An arginine on one of the target's loops stood at the center of this site, with a tryptophan, a histidine and several strand valines nearby. The target was a YdhG-like domain-containing protein from Alphaproteobacteria, possibly a single domain of it, and the binder was a nanobody. All structures were computed, as was every judgment that binding rose, fell or held steady; nothing was measured.

Target sequence: MSDVQAYLDALPSVTRDSIDALRSIVKAAGPDLHESIKWNAPSFALDCEDRITLGVERKGGVRAVLHRGSKRVEDHFTFDDPDGLAKWPSPDRGVLIFADASAVNANRQSLKILFTRWLEATH

Starting nanobody, numbered sequentially: QVQLQESGGGLVQAGGSLRLSCAASGRNVFTYSIGWFRQAPGKEREFVATIIAFSPTTYYTDSVKGRFTISRDNAKNTVYLQMNSLKPDDTAVYYCAATDDYGEKITKPSDYDYWGQGTQVTVSS

Structure prediction before any mutation:
């Protein structure tokens, strides 16, 4: 059993369905991503650098965090989120929050586009 | 829930340096925005510096820019505040604080959910 499967098996079914919905979209956006458990959640790395990390919200729901890993990068990074799908506490960190799998799937195409563009911008 | 413990405070002469530590337990510091705040006698708790969850992005209050550096060591689950060129006006109790709510405002005490007990920094002239 993989570490990811063990993580999923430990979740309540509603939360598992929501995380699996997000995982499905991320995998479709980046087939070359490496998935592992980091920071107590599924995290997706491109070229050994984590770029999208999922999570469970303590107030209910699930999240996806778009980020450029833990290492400092000195640049003028910008990224456009024209549909406002995420909140952006900093220019290189976007946070998407969903109540359940239905909310995730209602945004599936927009999320696939956003994640694809994110992975291209942070390659 | 994350629990925070500050250390590294003390007495130092003006122009000196101190490094404060905020050791976390229960959860990984990378998944929280971690802020340093300070409170001088008779004053409100004020923002000093923050490092953003899932990001190397940092913010500083104007009076400490160029002198203080916030950093994060994920392996030690600890956030540091390196304080250089210390002035008597830096004398305060320093608190670290954490939030995993991903709002846009990160410079007010009300933006943070978890707090340490504080460590005293005293800068003598």
């Amino acid at each position: 059993m993989s570490d990811v499967q063990a993580y999923l098996d430990a979740l309540p079914s509603v939360t598992r369905d929501s995380i699996d919905a997000l995982r499905s979209i991320v995998k479709a956006a980046g087939p070359d991503l490496h998935e592992s458990i980091k920071w107590n959640a599924p995290s997706f790395a491109l070229d050994c650098e984590d770029r999208i990390t999922l999570g469970v919200e303590r107030k209910g729901g699930v999240r996806a965090v778009l980020h450029r890993g833990s290492k400092r990068v000195e640049d003028h990074f910008t990224f456009d989120d024209p549909d406002g799908l995420a909140k952006w506490p900093s220019p290189d960190r976007g946070v998407l929050i969903f109540a359940d799998a239905s909310a995730v799937n209602a945004n599936r195409q927009s999320l696939k586009i956003l994640f694809t563009r994110w992975l291209e911008a942070t390659h | 829930q994350v629990q925070l413990q500050e250390s590294g405070g003390g007495l130092v002469q003006a122009g000196g340096s101190l490094r404060l530590s905020c050791a976390a337990s229960g959860r990984n510091v990378f998944t929280y925005s971690i802020g340093w705040f300070r409170q001088a006698p008779g004053k409100e708790r004020e923002f000093v510096a923050t490092i953003i969850a899932f990001s190397p992005t940092t913010y500083y209050t104007d009076s400490v820019k160029g002198r203080f550096t916030i950093s994060r060591d994920n392996a030690k689950n600890t956030v540091y505040l390196q304080m250089n060129s210390l002035k008597p006006d830096d004398t305060a109790v320093y608190y670290c604080a954490a939030t995993d709510d991903y709002g846009e405002k990160i410079t007010k005490p009300s933006d943070y959910d978890y707090w340490g007990q504080g460590t005293q920094v005293t800068v003598s002239s």

The central arginine was the target's Arg93, approached by the binder's CDR2 and CDR3. CDR1 lay against the target's Trp39, while CDR3 aspartates paired with its Arg58 and Lys59. Each variant was made from the best design so far, called the parent sequence, and every mutation below belongs to the binder.

The first variant was Phe54→Glu + Ser55→Leu + Asp100→Glu + Tyr102→Asn. In CDR2, Phe54 had rested against the target's Thr53, Val65, His67 and Arg93, and Ser55 had hydrogen-bonded to its Asp92. In CDR3, Asp100 had formed a salt bridge with target Arg58, and Tyr102 had contacted target Arg63, Arg93 and Val95. Carrying these mutations, the binder was predicted to bind far worse than the parent sequence. No reliable pose emerged. Losing both aromatic rings may have mattered, but the mutations could not be separated.

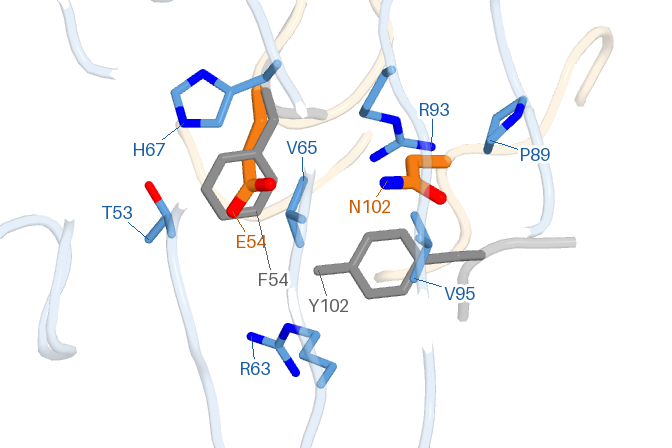
Phe54→Glu and Tyr102→Asn, overlaid on the parent's pose near target Val65, His67, Arg93 and Val95, with old side chains gray, new ones orange and target residues blue. Here and below, any dashes link polar atoms that lie close in one sampled model; the discussion ignores those that don't recur across predictions.

Gly103→Thr added a side chain where CDR3 had only grazed the target's Pro89. Judged against the parent sequence, this variant's predicted hold was firmer, and it became the new parent. Thr103 itself still only grazed Pro89. Elsewhere, binder Pro56 reached target Val73, binder Tyr59 hydrogen-bonded to the Pro89 backbone, and binder Ile52 left target Arg93. Replacing a flexible glycine may have settled the loops into a better fit.

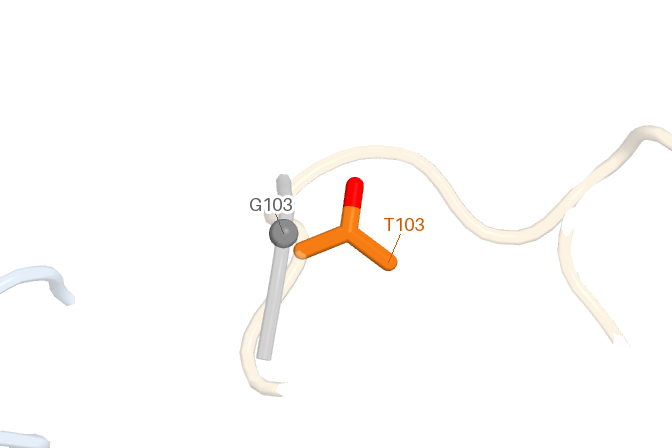
Gly103→Thr, with no target residue close enough to be drawn.

Thr57→Ser removed a methyl group from a CDR2 residue that had leaned on the target's Ser90. With it introduced, the computed verdict was impairment. The serine only brushed target Ser90 and Pro91, suggesting that the methyl helped maintain contact in this parent.

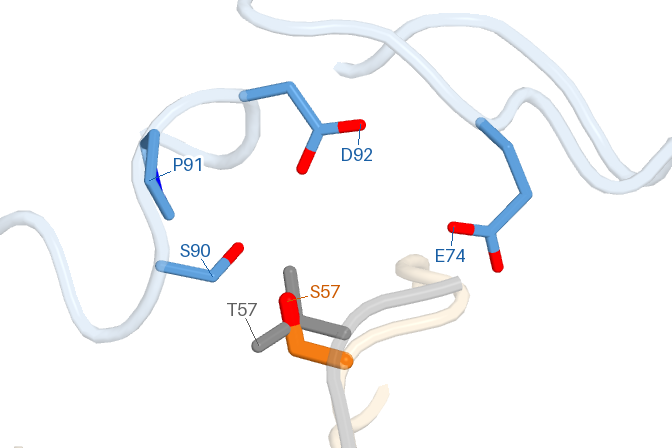
Thr57→Ser beside target Ser90, Pro91 and Asp92.

Ile52→Leu shifted the branch point of another CDR2 side chain lying against target Ser90. The variant was predicted to be less able to bind. Leucine met the target's Pro89 and Arg93 instead, and these contacts did not explain the decline.

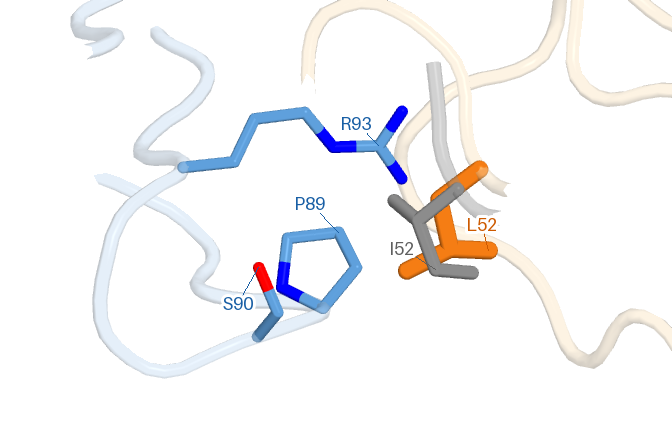
Ile52→Leu among target Pro89, Ser90 and Arg93.

Arg27→Ile + Ser33→Arg + Phe54→Leu + Ser55→Lys spanned CDR1 and CDR2. Arg27 and Ser33 had lightly touched the target's Asn40 and Arg93, respectively. In this parent, Phe54's contacts included target Trp39, and Ser55 hydrogen-bonded to target Ser90 and Asp92. As modeled, the combination appeared to impair binding severely, and its placement was uncertain. New positive charges near target Arg93 were plausible liabilities, as was the missing ring.

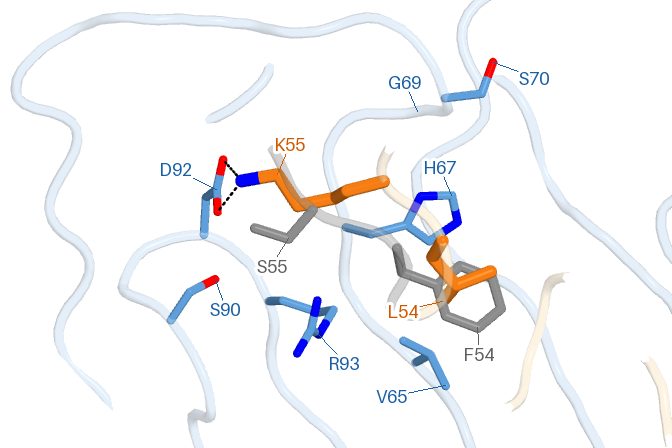
Phe54→Leu and Ser55→Lys near target Val65, His67, Asp92 and Arg93.

Phe54→Ser changed only the ring nestled among the target's Trp39, Thr53, Val65, His67 and Arg93. Carrying it, the binder was expected to bind much worse than the parent sequence. It had no dependable pose. A small polar side chain presumably could not fill a hollow lined by aromatic rings, a valine and an arginine's aliphatic stem.

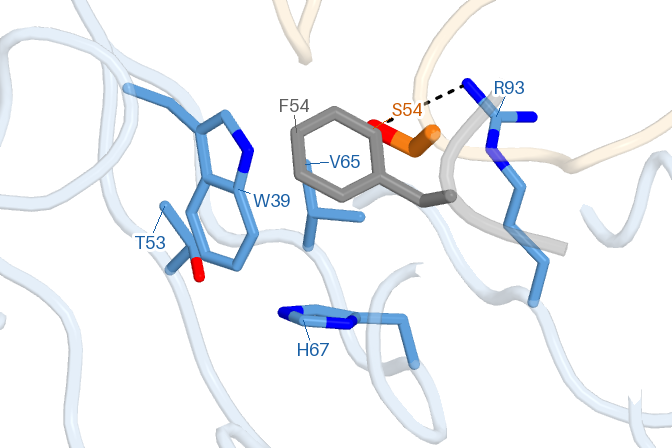
Phe54→Ser amid target Trp39, Thr53, Val65, His67 and Arg93.

Thr57→Gly removed the whole side chain that met target Ser90. Against the parent sequence, the modeled hold was far looser. Glycine made no steady contact, binder Ser55 lost its hydrogen bonds to target Ser90 and Asp92, and binder Pro56 left target Val73. Binder Glu104 did gain contact with target Pro89. The spreading losses suggested that a side chain at 57 helped hold CDR2 in shape.

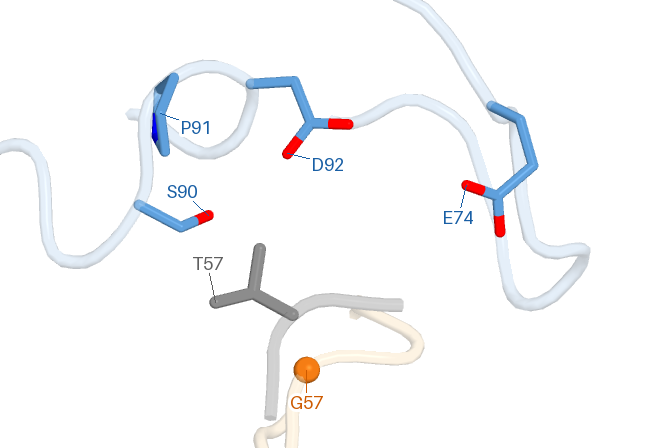
Thr57→Gly near target Glu74, Ser90, Pro91 and Asp92.

Thr31→Ile + Pro56→Val + Thr57→Arg + Tyr102→Thr involved all three CDRs. Thr31 had contacted the target's Trp39, Pro56 its Arg72, Val73 and Glu74, Thr57 its Ser90, and Tyr102 its Val95. The computed verdict was severe impairment. No trustworthy complex was obtained; losing proline's rigidity beside a bulky new arginine may have distorted CDR2, though no single cause was established.

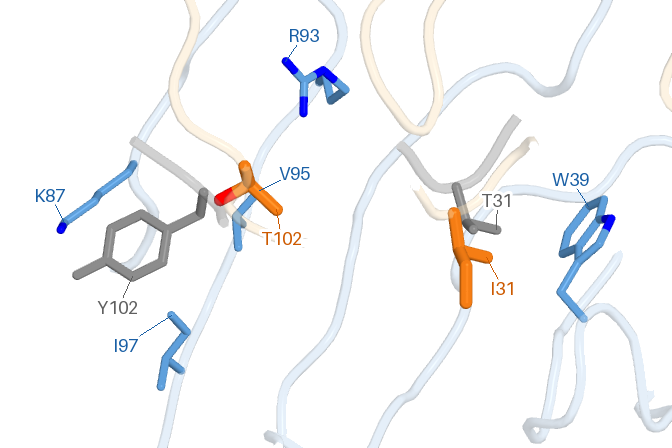
Tyr102→Thr and Thr31→Ile with target Trp39, Arg93 and Val95.

Tyr114→Phe took the hydroxyl from a CDR3 residue that had skimmed the target's Arg58. The variant was predicted to be about as able to bind as the parent sequence, which was kept. Phenylalanine had no stable target contact, and binder Asp101 came near the like-charged target Glu57. The hydroxyl apparently contributed little in this parent.

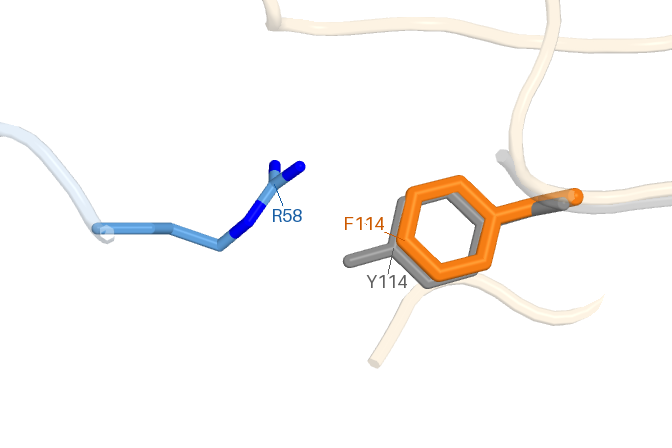
Tyr114→Phe beside target Arg58.

Phe30→Ser replaced the CDR1 ring lying across the target's Trp39, His67, Gly69 and Ser70. In the model, it appeared to impair binding greatly. The binder could not be placed with confidence, probably because serine could not cover the broad surface offered by the target's rings and the exposed backbone at its glycine.

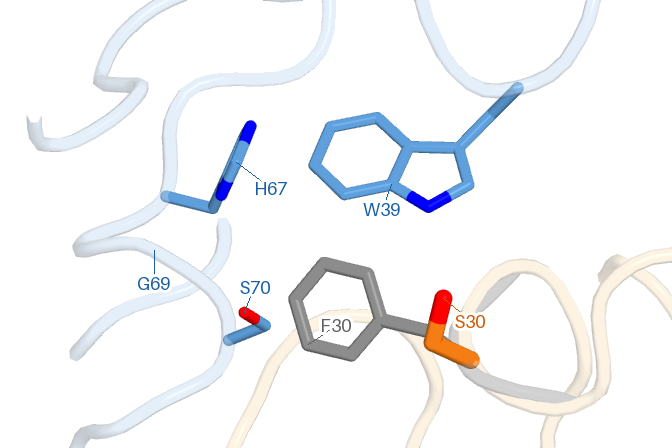
Phe30→Ser, overlaid on the parent's pose, with target Trp39, His67, Gly69 and Ser70.

Ser55→Tyr enlarged the residue that had hydrogen-bonded to target Ser90 and Asp92 while touching Arg93. Carrying it, the binder was predicted to bind far worse. Its pose was unresolved. Tyrosine retained a hydroxyl, but on a ring that likely carried it past those partners and crowded the target's loop.

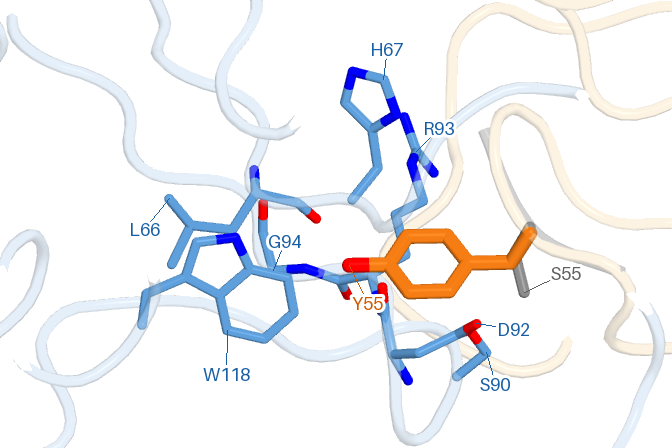
Ser55→Tyr, overlaid on the parent's pose, near target His67, Ser90, Asp92 and Arg93.

Phe54→Tyr + Ser55→Asn + Asp101→Met + Asp113→Ser altered the ring beside target Val65, the serine bonded to target Asp92, and two CDR3 acids. Asp101 had by then only grazed target Lys59, whereas Asp113 had formed a salt bridge with target Arg58. The variant's computed hold was much looser than the parent's, with no credible pose. Even the conservative CDR2 mutations may have fitted poorly, but the lost charges could equally have been responsible.

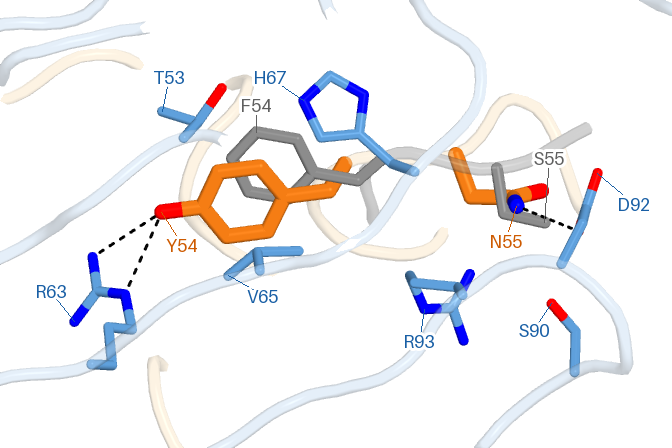
Phe54→Tyr and Ser55→Asn near target Thr53, Val65, Asp92 and Arg93.

Phe30→Leu + Pro56→Asp + Asp101→Tyr + Tyr114→Asp replaced the ring against target Trp39, the proline against target Arg72 through Glu74, and two residues loosely touching target Lys59 and Arg58. The predicted verdict was a large impairment, and the docking position remained unclear. Leucine lacked a flat aromatic face, and Asp56 might have been repelled by target Glu74, though neither was tested alone.

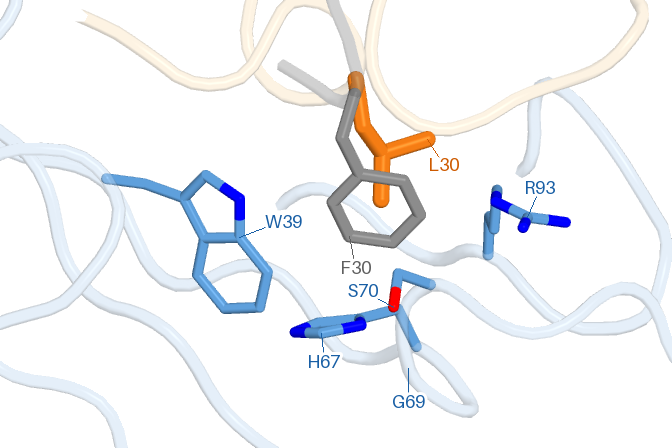
Phe30→Leu facing target Trp39, His67, Gly69 and Ser70.

Asp100→Asn neutralized a CDR3 salt-bridge partner of target Arg58 with little change in size. The variant was predicted to be far less able to bind. The bridge disappeared, asparagine made only slight contact with target Arg63, and binder Pro56 lost target Val73. Since the shapes were so similar, the negative charge was probably what this basic patch required.

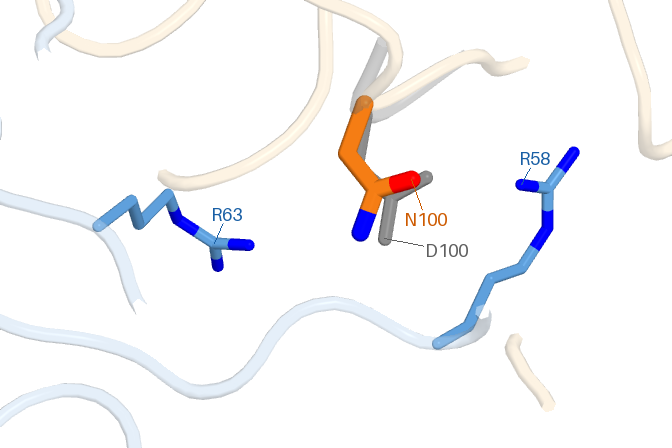
Asp100→Asn with target Arg58 and Arg63.

Arg27→Tyr + Phe30→Tyr + Ala53→Leu + Asp100→Ala came next. Arg27 had brushed the target's Asn40, Phe30 had covered its Trp39, Ala53 had made a backbone hydrogen bond to its Arg93, and Asp100 had paired with its Arg58. Modeled together, the mutations appeared to impair binding sharply and gave no settled pose. Removing Asp100's charge might have sufficed, given the asparagine result, so the others could not be judged individually.

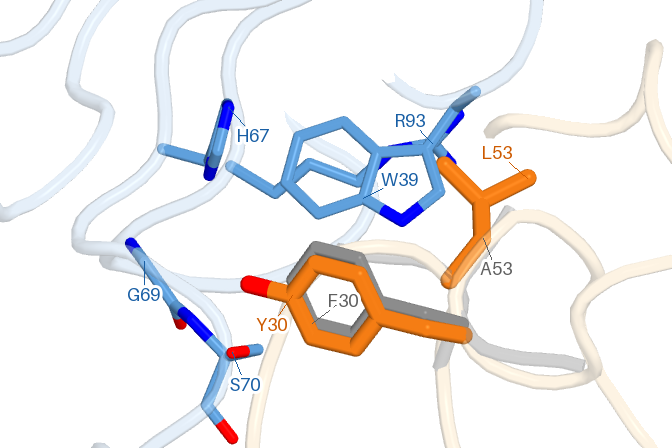
Phe30→Tyr and Ala53→Leu, overlaid on the parent's pose, near target Trp39, His67 and Arg93.

Ser33→Asp + Ile52→Leu + Thr57→Ser + Tyr102→Leu changed a residue just within reach of target Arg93, two resting on target Ser90, and one against target Val95. Carrying them, the binder was predicted to bind far better than the parent sequence, and the variant was carried forward. Asp33 formed a salt bridge with Arg93, Leu52 lay against target Pro89, and Ser57 hydrogen-bonded to Ser90. Leu102 kept the Val95 contact and made a backbone hydrogen bond to Arg93, while binder Thr103 also reached Val95. Leu52 and Ser57 had each been unfavorable alone, so their effects apparently depended on context. The new charge pair was an attractive explanation, but no variant isolated it.

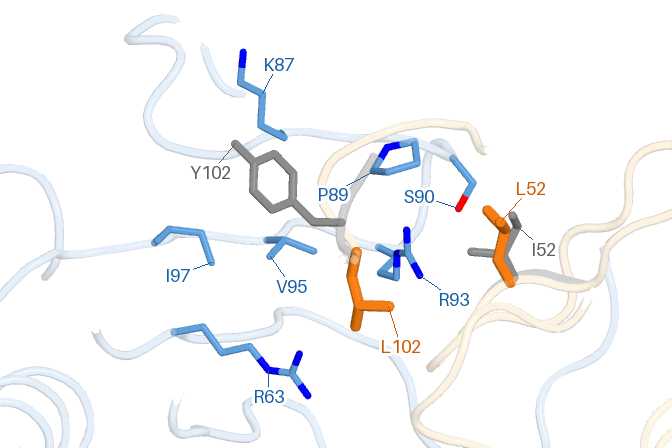
Tyr102→Leu and Ile52→Leu near target Pro89, Ser90, Arg93 and Val95.

That variant was the best overall, with a confidently modeled interface and predicted binding far above that of the start. It carried Ser33→Asp + Ile52→Leu + Thr57→Ser + Tyr102→Leu + Gly103→Thr.

Final nanobody: QVQLQESGGGLVQAGGSLRLSCAASGRNVFTYDIGWFRQAPGKEREFVATILAFSPSTYYTDSVKGRFTISRDNAKNTVYLQMNSLKPDDTAVYYCAATDDLTEKITKPSDYDYWGQGTQVTVSS

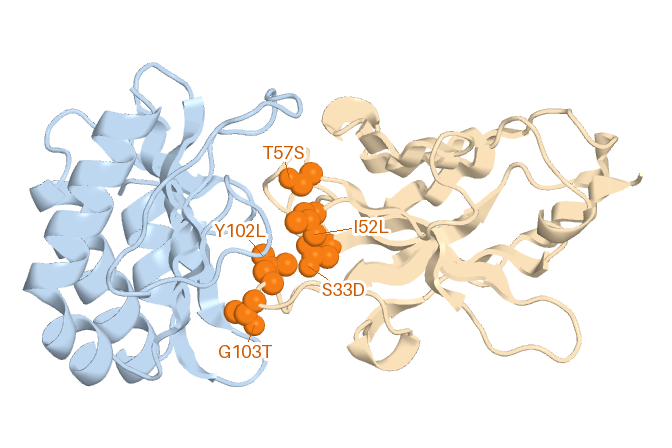
The final complex, with the target pale blue, the binder pale orange and side chains that differ from the start as orange spheres.

Taken together, the predictions favored a binder that laid aromatic rings around the target's Trp39 and His67 and offered acids to its arginines. The best-supported binder residues were Phe30 and Phe54 for surface coverage, a small hydrogen-bonding Ser55 beside target Ser90 and Asp92, and a negatively charged Asp100 facing target Arg58, which binder Asp113 also engaged.

With less certainty, they favored meeting target Arg93 with Asp33 and with backbone hydrogen bonds from binder positions 53 and 102. The best design also placed Leu52 against target Pro89, Pro56 against target Arg72 through Glu74, and Leu102 and Thr103 against the strand carrying target Val95. Position 57 suited a small hydroxyl-bearing side chain, threonine or serine depending on the accompanying mutations. The predictions argued against shrinking either phenylalanine to serine, placing a bulky ring at 55, putting glycine at 57 or neutralizing Asp100.